The starting design was a 121-residue nanobody modelled against a TIGR02647 family protein from a Parachlamydiaceae bacterium. Every structure and binding effect described here was computed, and none was measured.

Target sequence: MGNKSHTKDEKLMVCLYETALEANDVHAQFSRYDIGGKIGLHPKGIDTICVLLLQANFIKKGDQDKILLTKNGEELVHRLLRE

Starting nanobody, numbered sequentially along its chain: QVQLQESGGGLVQPGGSLRLSCAASGRLSSNYVMSWFRQAPGKEREFVAVALWDGDETFYADSVQGRFTVSRDDAKNTVYLQMNSLKPEDTAVYYCAIALRGLNLTNYDYWGQGTQVTVSA

A model of the two together, with the target as the first chain:
């Protein structure tokens, strides 16, 4: 929980990554609404961000409403966490 | 304030190539991100490519991966989009956009006016 300010899409990516690390699988799937909810996003905002992250190949769809990091997404998060 | 000017659009046959340019003028922060988007008639605007500030990290939408290449010339504050193996579905107005503080796929600070790319069979 550093003092660095992240945008909403960056917060979603970081939250997904940290949640996946706690599950011991960086590419584990989670509900996009559970992840977005943890960082205070409204469902419409979550949907909008996820459409763009999917198009950019930073995440991919899992079962139902779930999302998971791609290899590109993991690389992006490593960049975001490096100070 | 920052102004963005796209250029390099035009008419090309399928399989052809074009190179788009986006020149930024004005005051830029040190960690800005420039991205390319496109919008075809009757469709939502979609992400195409992004070049991060240091130029070594580029990311692409699945629909253009392997065909398009984004690059930067920091001395000119210019970003390029090399488009190869063009298809009719690449027909769109192409926009560049700049986010002054990191990656921000949903809220870019400034947008260019767009340049038309038409790929006609």
């Amino acid at each position: 929980m550093g003092n660095k300010s992240h945008t909403k899409d960056e917060k979603l990516m970081v939250c997904l990554y940290e949640t996946a690390l706690e599950a011991n699988d960086v590419h584990a799937q989670f509900s996009r609404y559970d992840i977005g909810g943890k960082i205070g996003l409204h469902p419409k905002g979550i949907d909008t961000i996820c459409v763009l992250l999917l198009q950019a190949n930073f995440i991919k769809k899992g079962d139902q409403d779930k999302i998971l990091l791609t290899k590109n997404g993991e690389e992006l998060v490593h960049r975001l966490l490096r100070e | 304030q920052v102004q963005l000017q796209e250029s390099g659009g035009g008419l090309v046959q399928p399989g052809g190539s074009l190179r788009l340019s986006c020149a930024a003028s004005g005051r830029l922060s040190s960690n800005y991100v420039m991205s390319w988007f496109r919008q075809a008639p009757g469709k939502e605007r979609e992400f195409v490519a992004v070049a991060l500030w240091d130029g070594d990290e580029t990311f692409y939408a699945d629909s253009v991966q392997g065909r398009f290449t984004v690059s930067r010339d920091d001395a000119k504050n210019t970003v390029y989009l090399q488009m190869n193996s063009l298809k009719p579905e690449d027909t769109a107005v192409y926009y560049c956009a700049i986010a002054l503080r990191g990656l921000n796929l949903t809220n870019y600070d400034y947008w260019g006016q767009g340049t038309q790319v038409t790929v006609s069979a």

The nanobody's CDR3 lay across target Thr7, Asp9 and Glu10, making backbone hydrogen bonds through Leu103 and Leu105, while Leu105 and Thr106 leaned on a hydrophobic helix. In CDR2, Asp54 and Glu57 formed salt bridges with target Arg79, and Phe59 rested against target Phe58 and Asn72. Framework residues Phe47 and Asp62 met the target's Gln55 to Asn57 stretch.

Each candidate carried substitutions in the nanobody and was compared with the reference, the best design up to that point.

## Candidate 1

Leu103Asn + Leu105Tyr was predicted to be harmful. The leucines had covered target Leu76, Leu52, Leu53 and Phe58, and the candidate found no reliable pose. More polar side chains may have suited that greasy surface poorly.

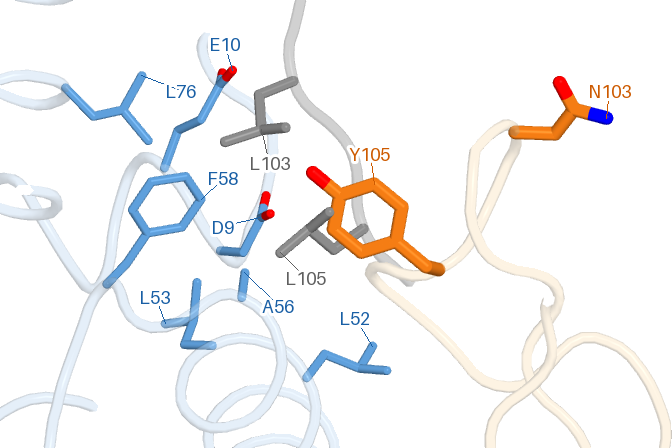
Leu103Asn and Leu105Tyr are shown near target Asp9, Glu10, Leu52 and Phe58, with old side chains gray, new ones orange and target residues blue. Dashes in these pictures mark polar contacts in a single prediction; a bond that most other predictions lack is treated as absent in the text.

## Candidate 2

Asp54Glu + Asn104Arg was expected to hurt. Asp54 had paired with target Arg79, and Asn104 had rested on target Thr7. Both replacements were longer, but without a dependable pose neither could be singled out.

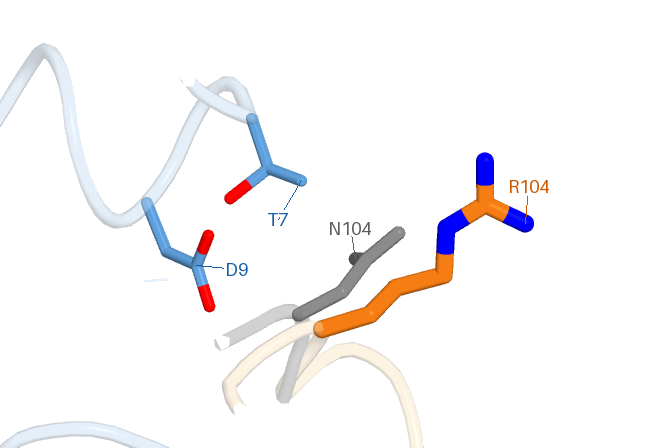
Asn104Arg is shown with target Thr7 and Asp9.

## Candidate 3

Trp53Lys + Glu57Asp was predicted to be harmless, and the reference stayed. Position 53 only grazed target Arg79 either way. Asp57 bridged to target Arg79 and Arg82 but approached the negatively charged target Glu75, so attraction and repulsion may have cancelled.

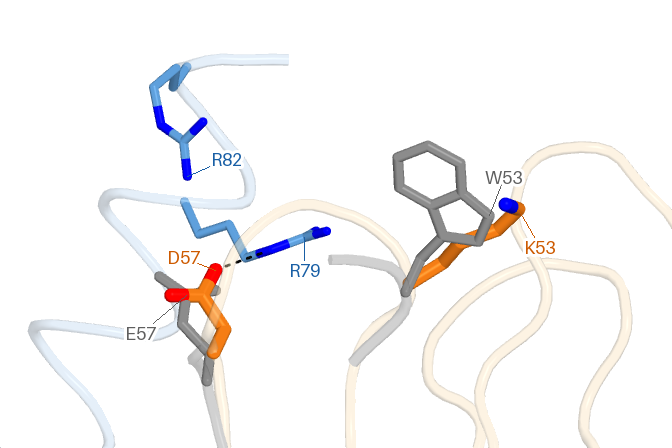
Trp53Lys and Glu57Asp are shown with target Arg79 and Arg82.

## Candidate 4

Phe59Tyr + Gly102Pro was predicted to destabilize the complex. Phe59 had lain against target Phe58 and Asn72, while Gly102 merely brushed target Glu10. No convincing pose emerged, perhaps because tyrosine added bulk or proline constrained the loop.

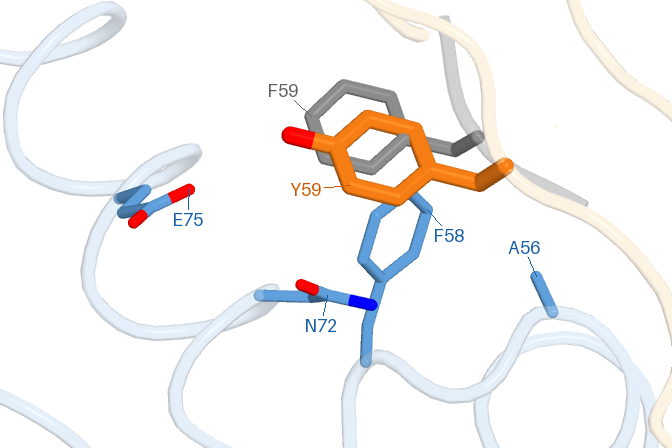
Phe59Tyr is shown with target Ala56, Phe58, Asn72 and Glu75.

## Candidate 5

With Phe59Arg + Arg101Lys, the nanobody was predicted to bind more weakly. Its placement became uncertain. Arg101 had hardly reached target Thr7, so the likelier problem was a long, charged side chain beside target Phe58.

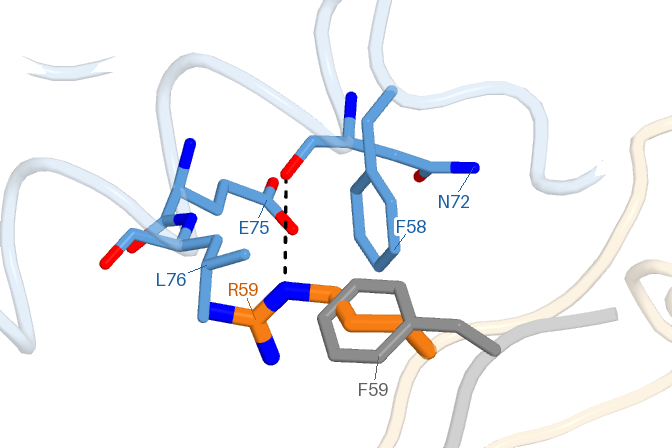
Phe59Arg is shown with target Phe58, Asn72, Glu75 and Leu76.

## Candidate 6

Leu52Phe + Asn104Gln was predicted to be damaging. The nanobody's Leu52 had skimmed target Arg79, and Asn104 had touched target Thr7. Both side chains grew, but there was no trustworthy pose to explain the loss.

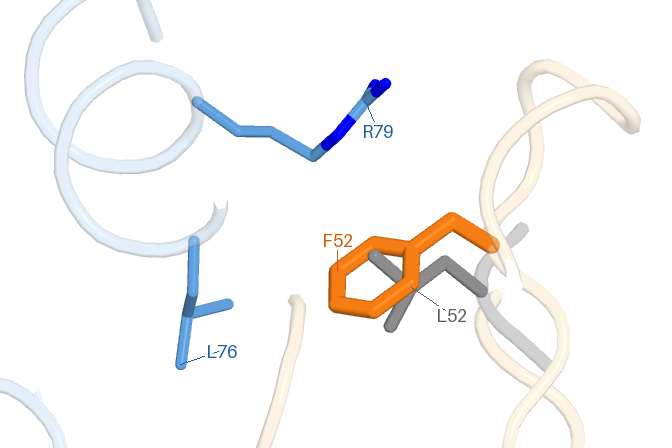
Leu52Phe is shown with target Leu76 and Arg79.

## Candidate 7

Phe59Ser + Tyr108Ala was predicted to be highly advantageous and became the reference. Ser59 kept contact with target Phe58 and added hydrogen bonds to target Asn72 and the backbone of target Ala56, which phenylalanine's ring could not make.

The nanobody's Val50 and Leu52 gained packing on target Phe58 and Leu76, respectively, although some other contacts lapsed. Position 108 had no steady contact before or after, making serine the more plausible contributor, though it was not tested alone.

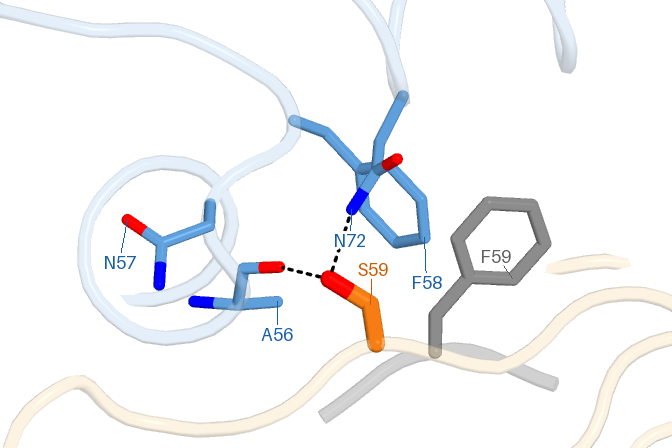
Phe59Ser is shown with target Ala56, Asn57, Phe58 and Asn72.

## Candidate 8

Arg101Lys + Thr106Ser was expected to help, and both substitutions were carried forward. Position 101 stayed peripheral. Ser106 kept the hydrogen bond to target Asp9 and the contact with target Ile49 that threonine had made in the reference, but released target Thr48 and Leu52. These contacts did not explain the gain.

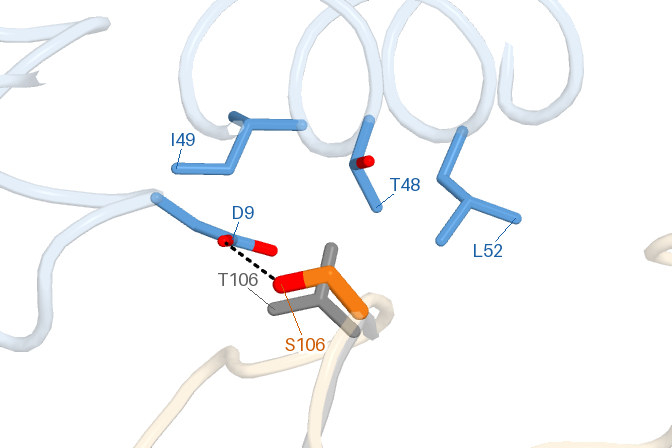
Thr106Ser is shown with target Asp9, Thr48, Ile49 and Leu52.

## Candidate 9

Glu57Asp + Ser59Phe was predicted to be harmful. Restoring phenylalanine removed both of serine's hydrogen bonds, and the nanobody's Val50 lost target Phe58. Asp57 kept the bridge to target Arg79 but neared target Glu75. Since aspartate had been tolerated in candidate 3, suspicion fell on position 59.

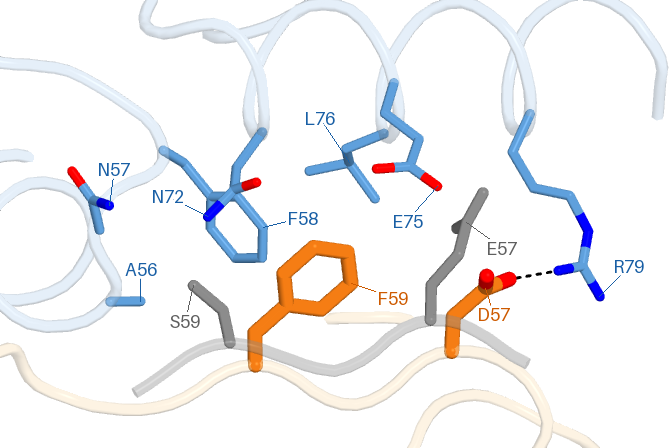
Glu57Asp and Ser59Phe are shown with target Ala56, Phe58, Asn72, Glu75 and Arg79.

## Candidate 10

Ser59Glu + Leu103Arg was predicted to destabilize the complex severely. Ser59 and Leu103 had both touched target Phe58, and no credible pose remained. Two long, charged side chains probably fitted badly around that ring.

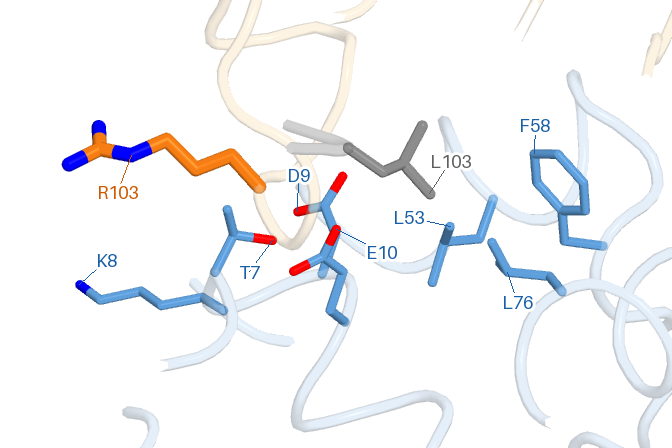
Leu103Arg, laid onto the earlier design's pose, is shown with target Thr7, Asp9, Glu10 and Phe58.

## Candidate 11

For Ser59Gly + Asn104Leu, the prediction was much weaker binding. Glycine lacked the hydroxyl that had reached target Ala56 and Asn72, and leucine replaced a polar neighbour of target Thr7. The model settled on no clear pose.

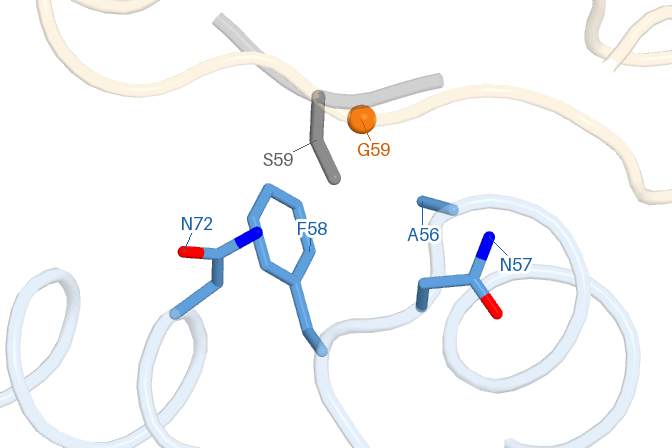
Ser59Gly is shown with target Ala56, Asn57, Phe58 and Asn72.

## Candidate 12

Leu52Asn + Asn104Leu was expected to hurt badly. In the reference, the nanobody's Leu52 lay on target Phe58, a poor partner for asparagine. The pose was again unresolved, and because Asn104Leu also appeared in candidate 11, it could have contributed to both losses.

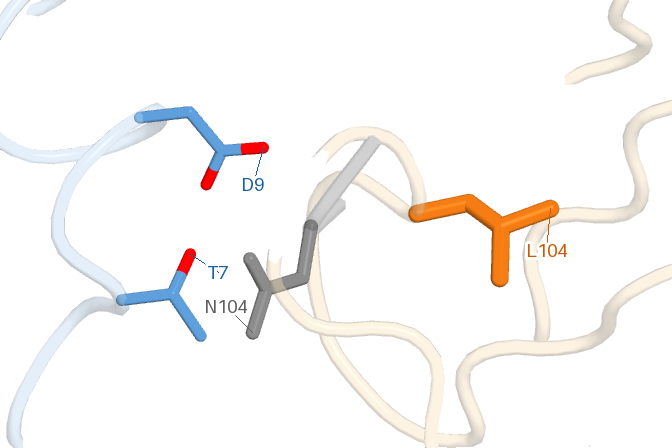
Asn104Leu is shown with target Thr7 and Asp9.

## Candidate 13

Asn104Tyr + Ser106Asn was predicted to be damaging. Tyr104 still rested on target Thr7, so a larger residue could fit there. Asn106 traded target Ile49 for Thr48 and Leu52 and lost the hydrogen bond to target Asp9, a plausible cost.

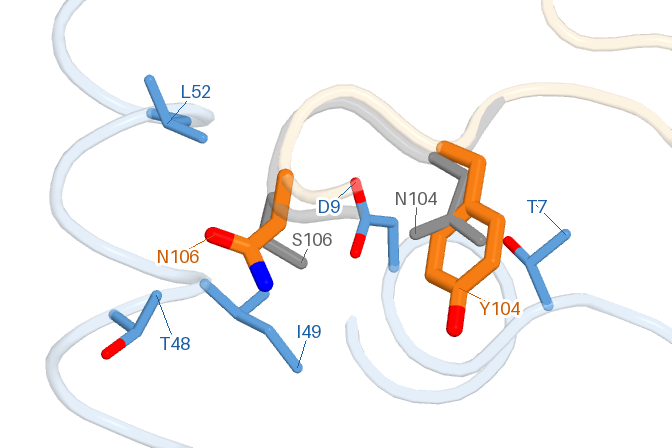
Asn104Tyr and Ser106Asn are shown with target Thr7, Asp9, Thr48, Ile49 and Leu52.

## Candidate 14

Gly102Asn + Ser106Leu was predicted to be very harmful. Leucine's side chain could not replace serine's hydrogen bond to target Asp9, and Gly102, though scarcely in contact, may have been shaping the loop. No reliable pose was available to distinguish these explanations.

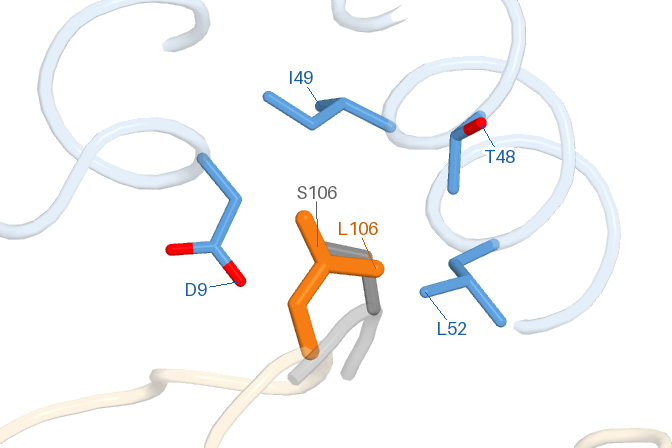
Ser106Leu is shown with target Asp9, Thr48, Ile49 and Leu52.

## Candidate 15

Glu57Asp + Ser59Thr was predicted to be tolerated, leaving the reference unchanged. Asp57 kept the bridge to target Arg79. Thr59 retained the hydrogen bond to target Ala56 and packed against target Asn72 instead of bonding to it. This candidate differed from candidate 9 only at position 59, so the predictions favored threonine over phenylalanine there.

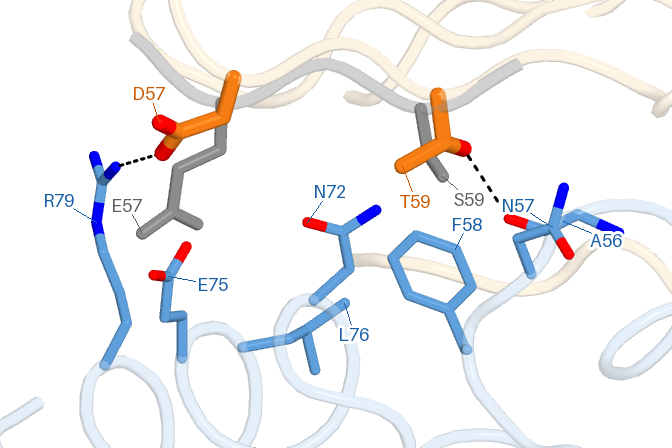
Glu57Asp and Ser59Thr are shown with target Ala56, Phe58, Asn72 and Arg79.

## Candidate 16

With Gly102Lys + Ser106Asp, the nanobody was predicted to bind far more weakly. Its pose could not be established. Aspartate put a negative charge where serine had bonded to target Asp9, suggesting repulsion, although losing the flexible glycine could also have mattered.

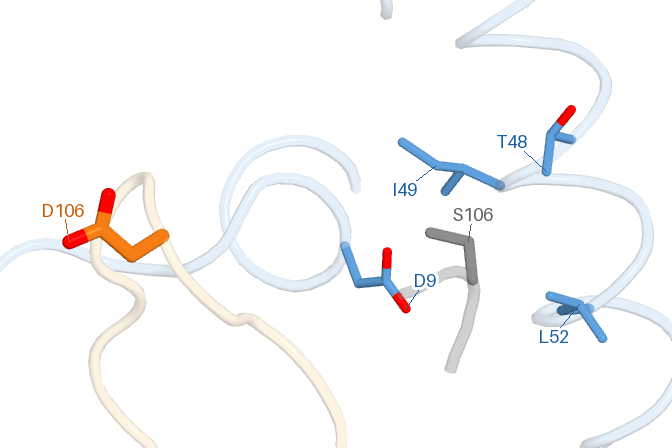
Ser106Asp, laid onto the earlier design's pose, is shown with target Asp9, Thr48, Ile49 and Leu52.

## Candidate 17

Leu103Val + Leu105Phe was expected to hurt. The backbone hydrogen bonds survived, but the shorter Val103 lost packing on target Asp9 and Phe58. Phe105 spread beyond target Leu52 onto Leu53, Ala56 and Phe58, yet this broader coverage brought no net benefit.

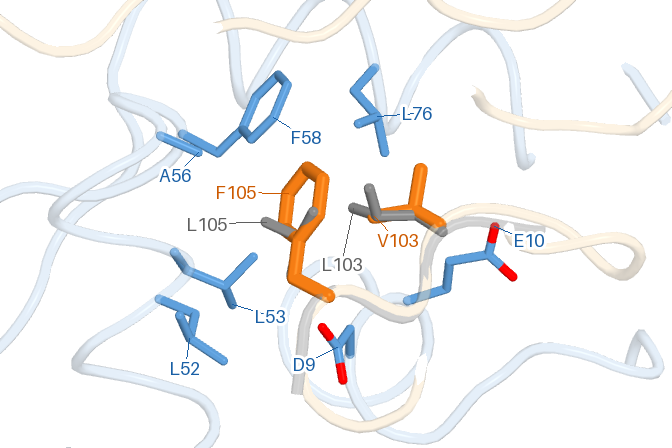
Leu103Val and Leu105Phe are shown with target Asp9, Glu10, Leu52, Leu53, Ala56 and Phe58.

## Candidate 18

Asn31Ser + Glu57Gly was predicted to stabilize the complex and became the reference. Position 31 lost a marginal contact with target Lys4. Gly57 gave up the salt bridge to target Arg79, while the nanobody's Asp54 gained packing against that arginine. Glycine may have let CDR2 settle better, but neither substitution was isolated.

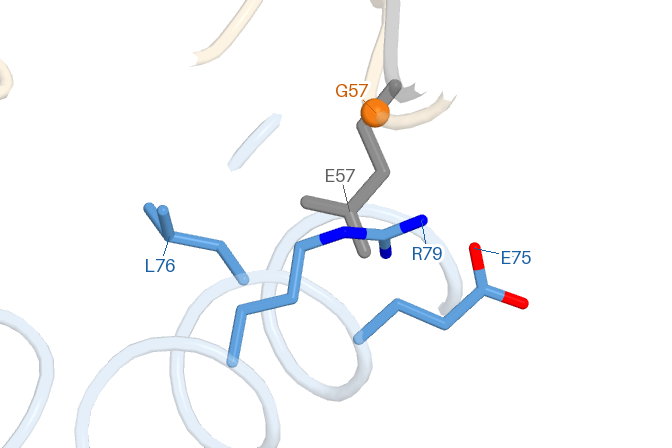
Glu57Gly is shown with target Glu75, Leu76 and Arg79.

## What the predictions favored

The best design was candidate 18, carrying Asn31Ser + Glu57Gly + Phe59Ser + Arg101Lys + Thr106Ser + Tyr108Ala. It was predicted to bind far more tightly than the start, with a confidently modelled interface.

Final nanobody: QVQLQESGGGLVQPGGSLRLSCAASGRLSSSYVMSWFRQAPGKEREFVAVALWDGDGTSYADSVQGRFTVSRDDAKNTVYLQMNSLKPEDTAVYYCAIALKGLNLSNADYWGQGTQVTVSA

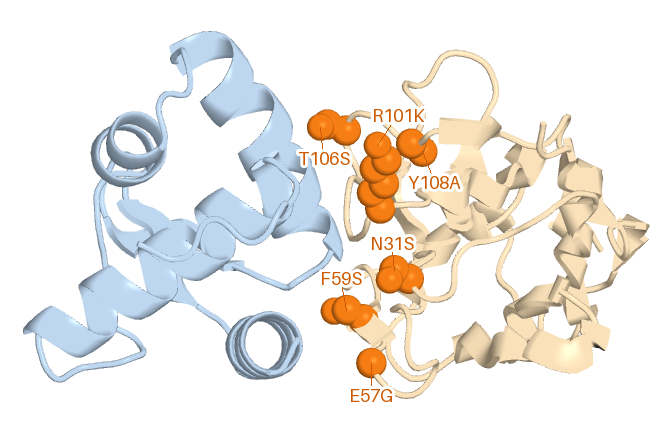
The whole final complex is shown with the target pale blue, the nanobody pale orange and side chains that differ from the start as orange spheres.

The clearest preference was for a small hydroxyl side chain, serine or threonine, at nanobody position 59, bonding to the backbone of target Ala56 beside Phe58. Nearby, the nanobody's Val50, Leu52 and Leu103 supplied aliphatic cover for target Phe58 and Leu76, and its framework held target Gln55 to Asn57.

In CDR3, the predictions favored keeping Gly102 and Asn104, along with Leu103 and Leu105, whose backbones bonded to target Thr7, Asp9 and Glu10. Serine or threonine suited position 106, although it made no steady contact in the final model. At target Arg79, one acidic partner, Asp54, appeared sufficient, with the nanobody's Trp53 packing alongside and bonding to target Glu83.

Because substitutions came in pairs, the warnings were inferences. The predictions argued against bulk, charge or glycine at nanobody position 59, polar or charged replacements for the interface leucines, and larger or acidic residues at position 106 beside target Asp9.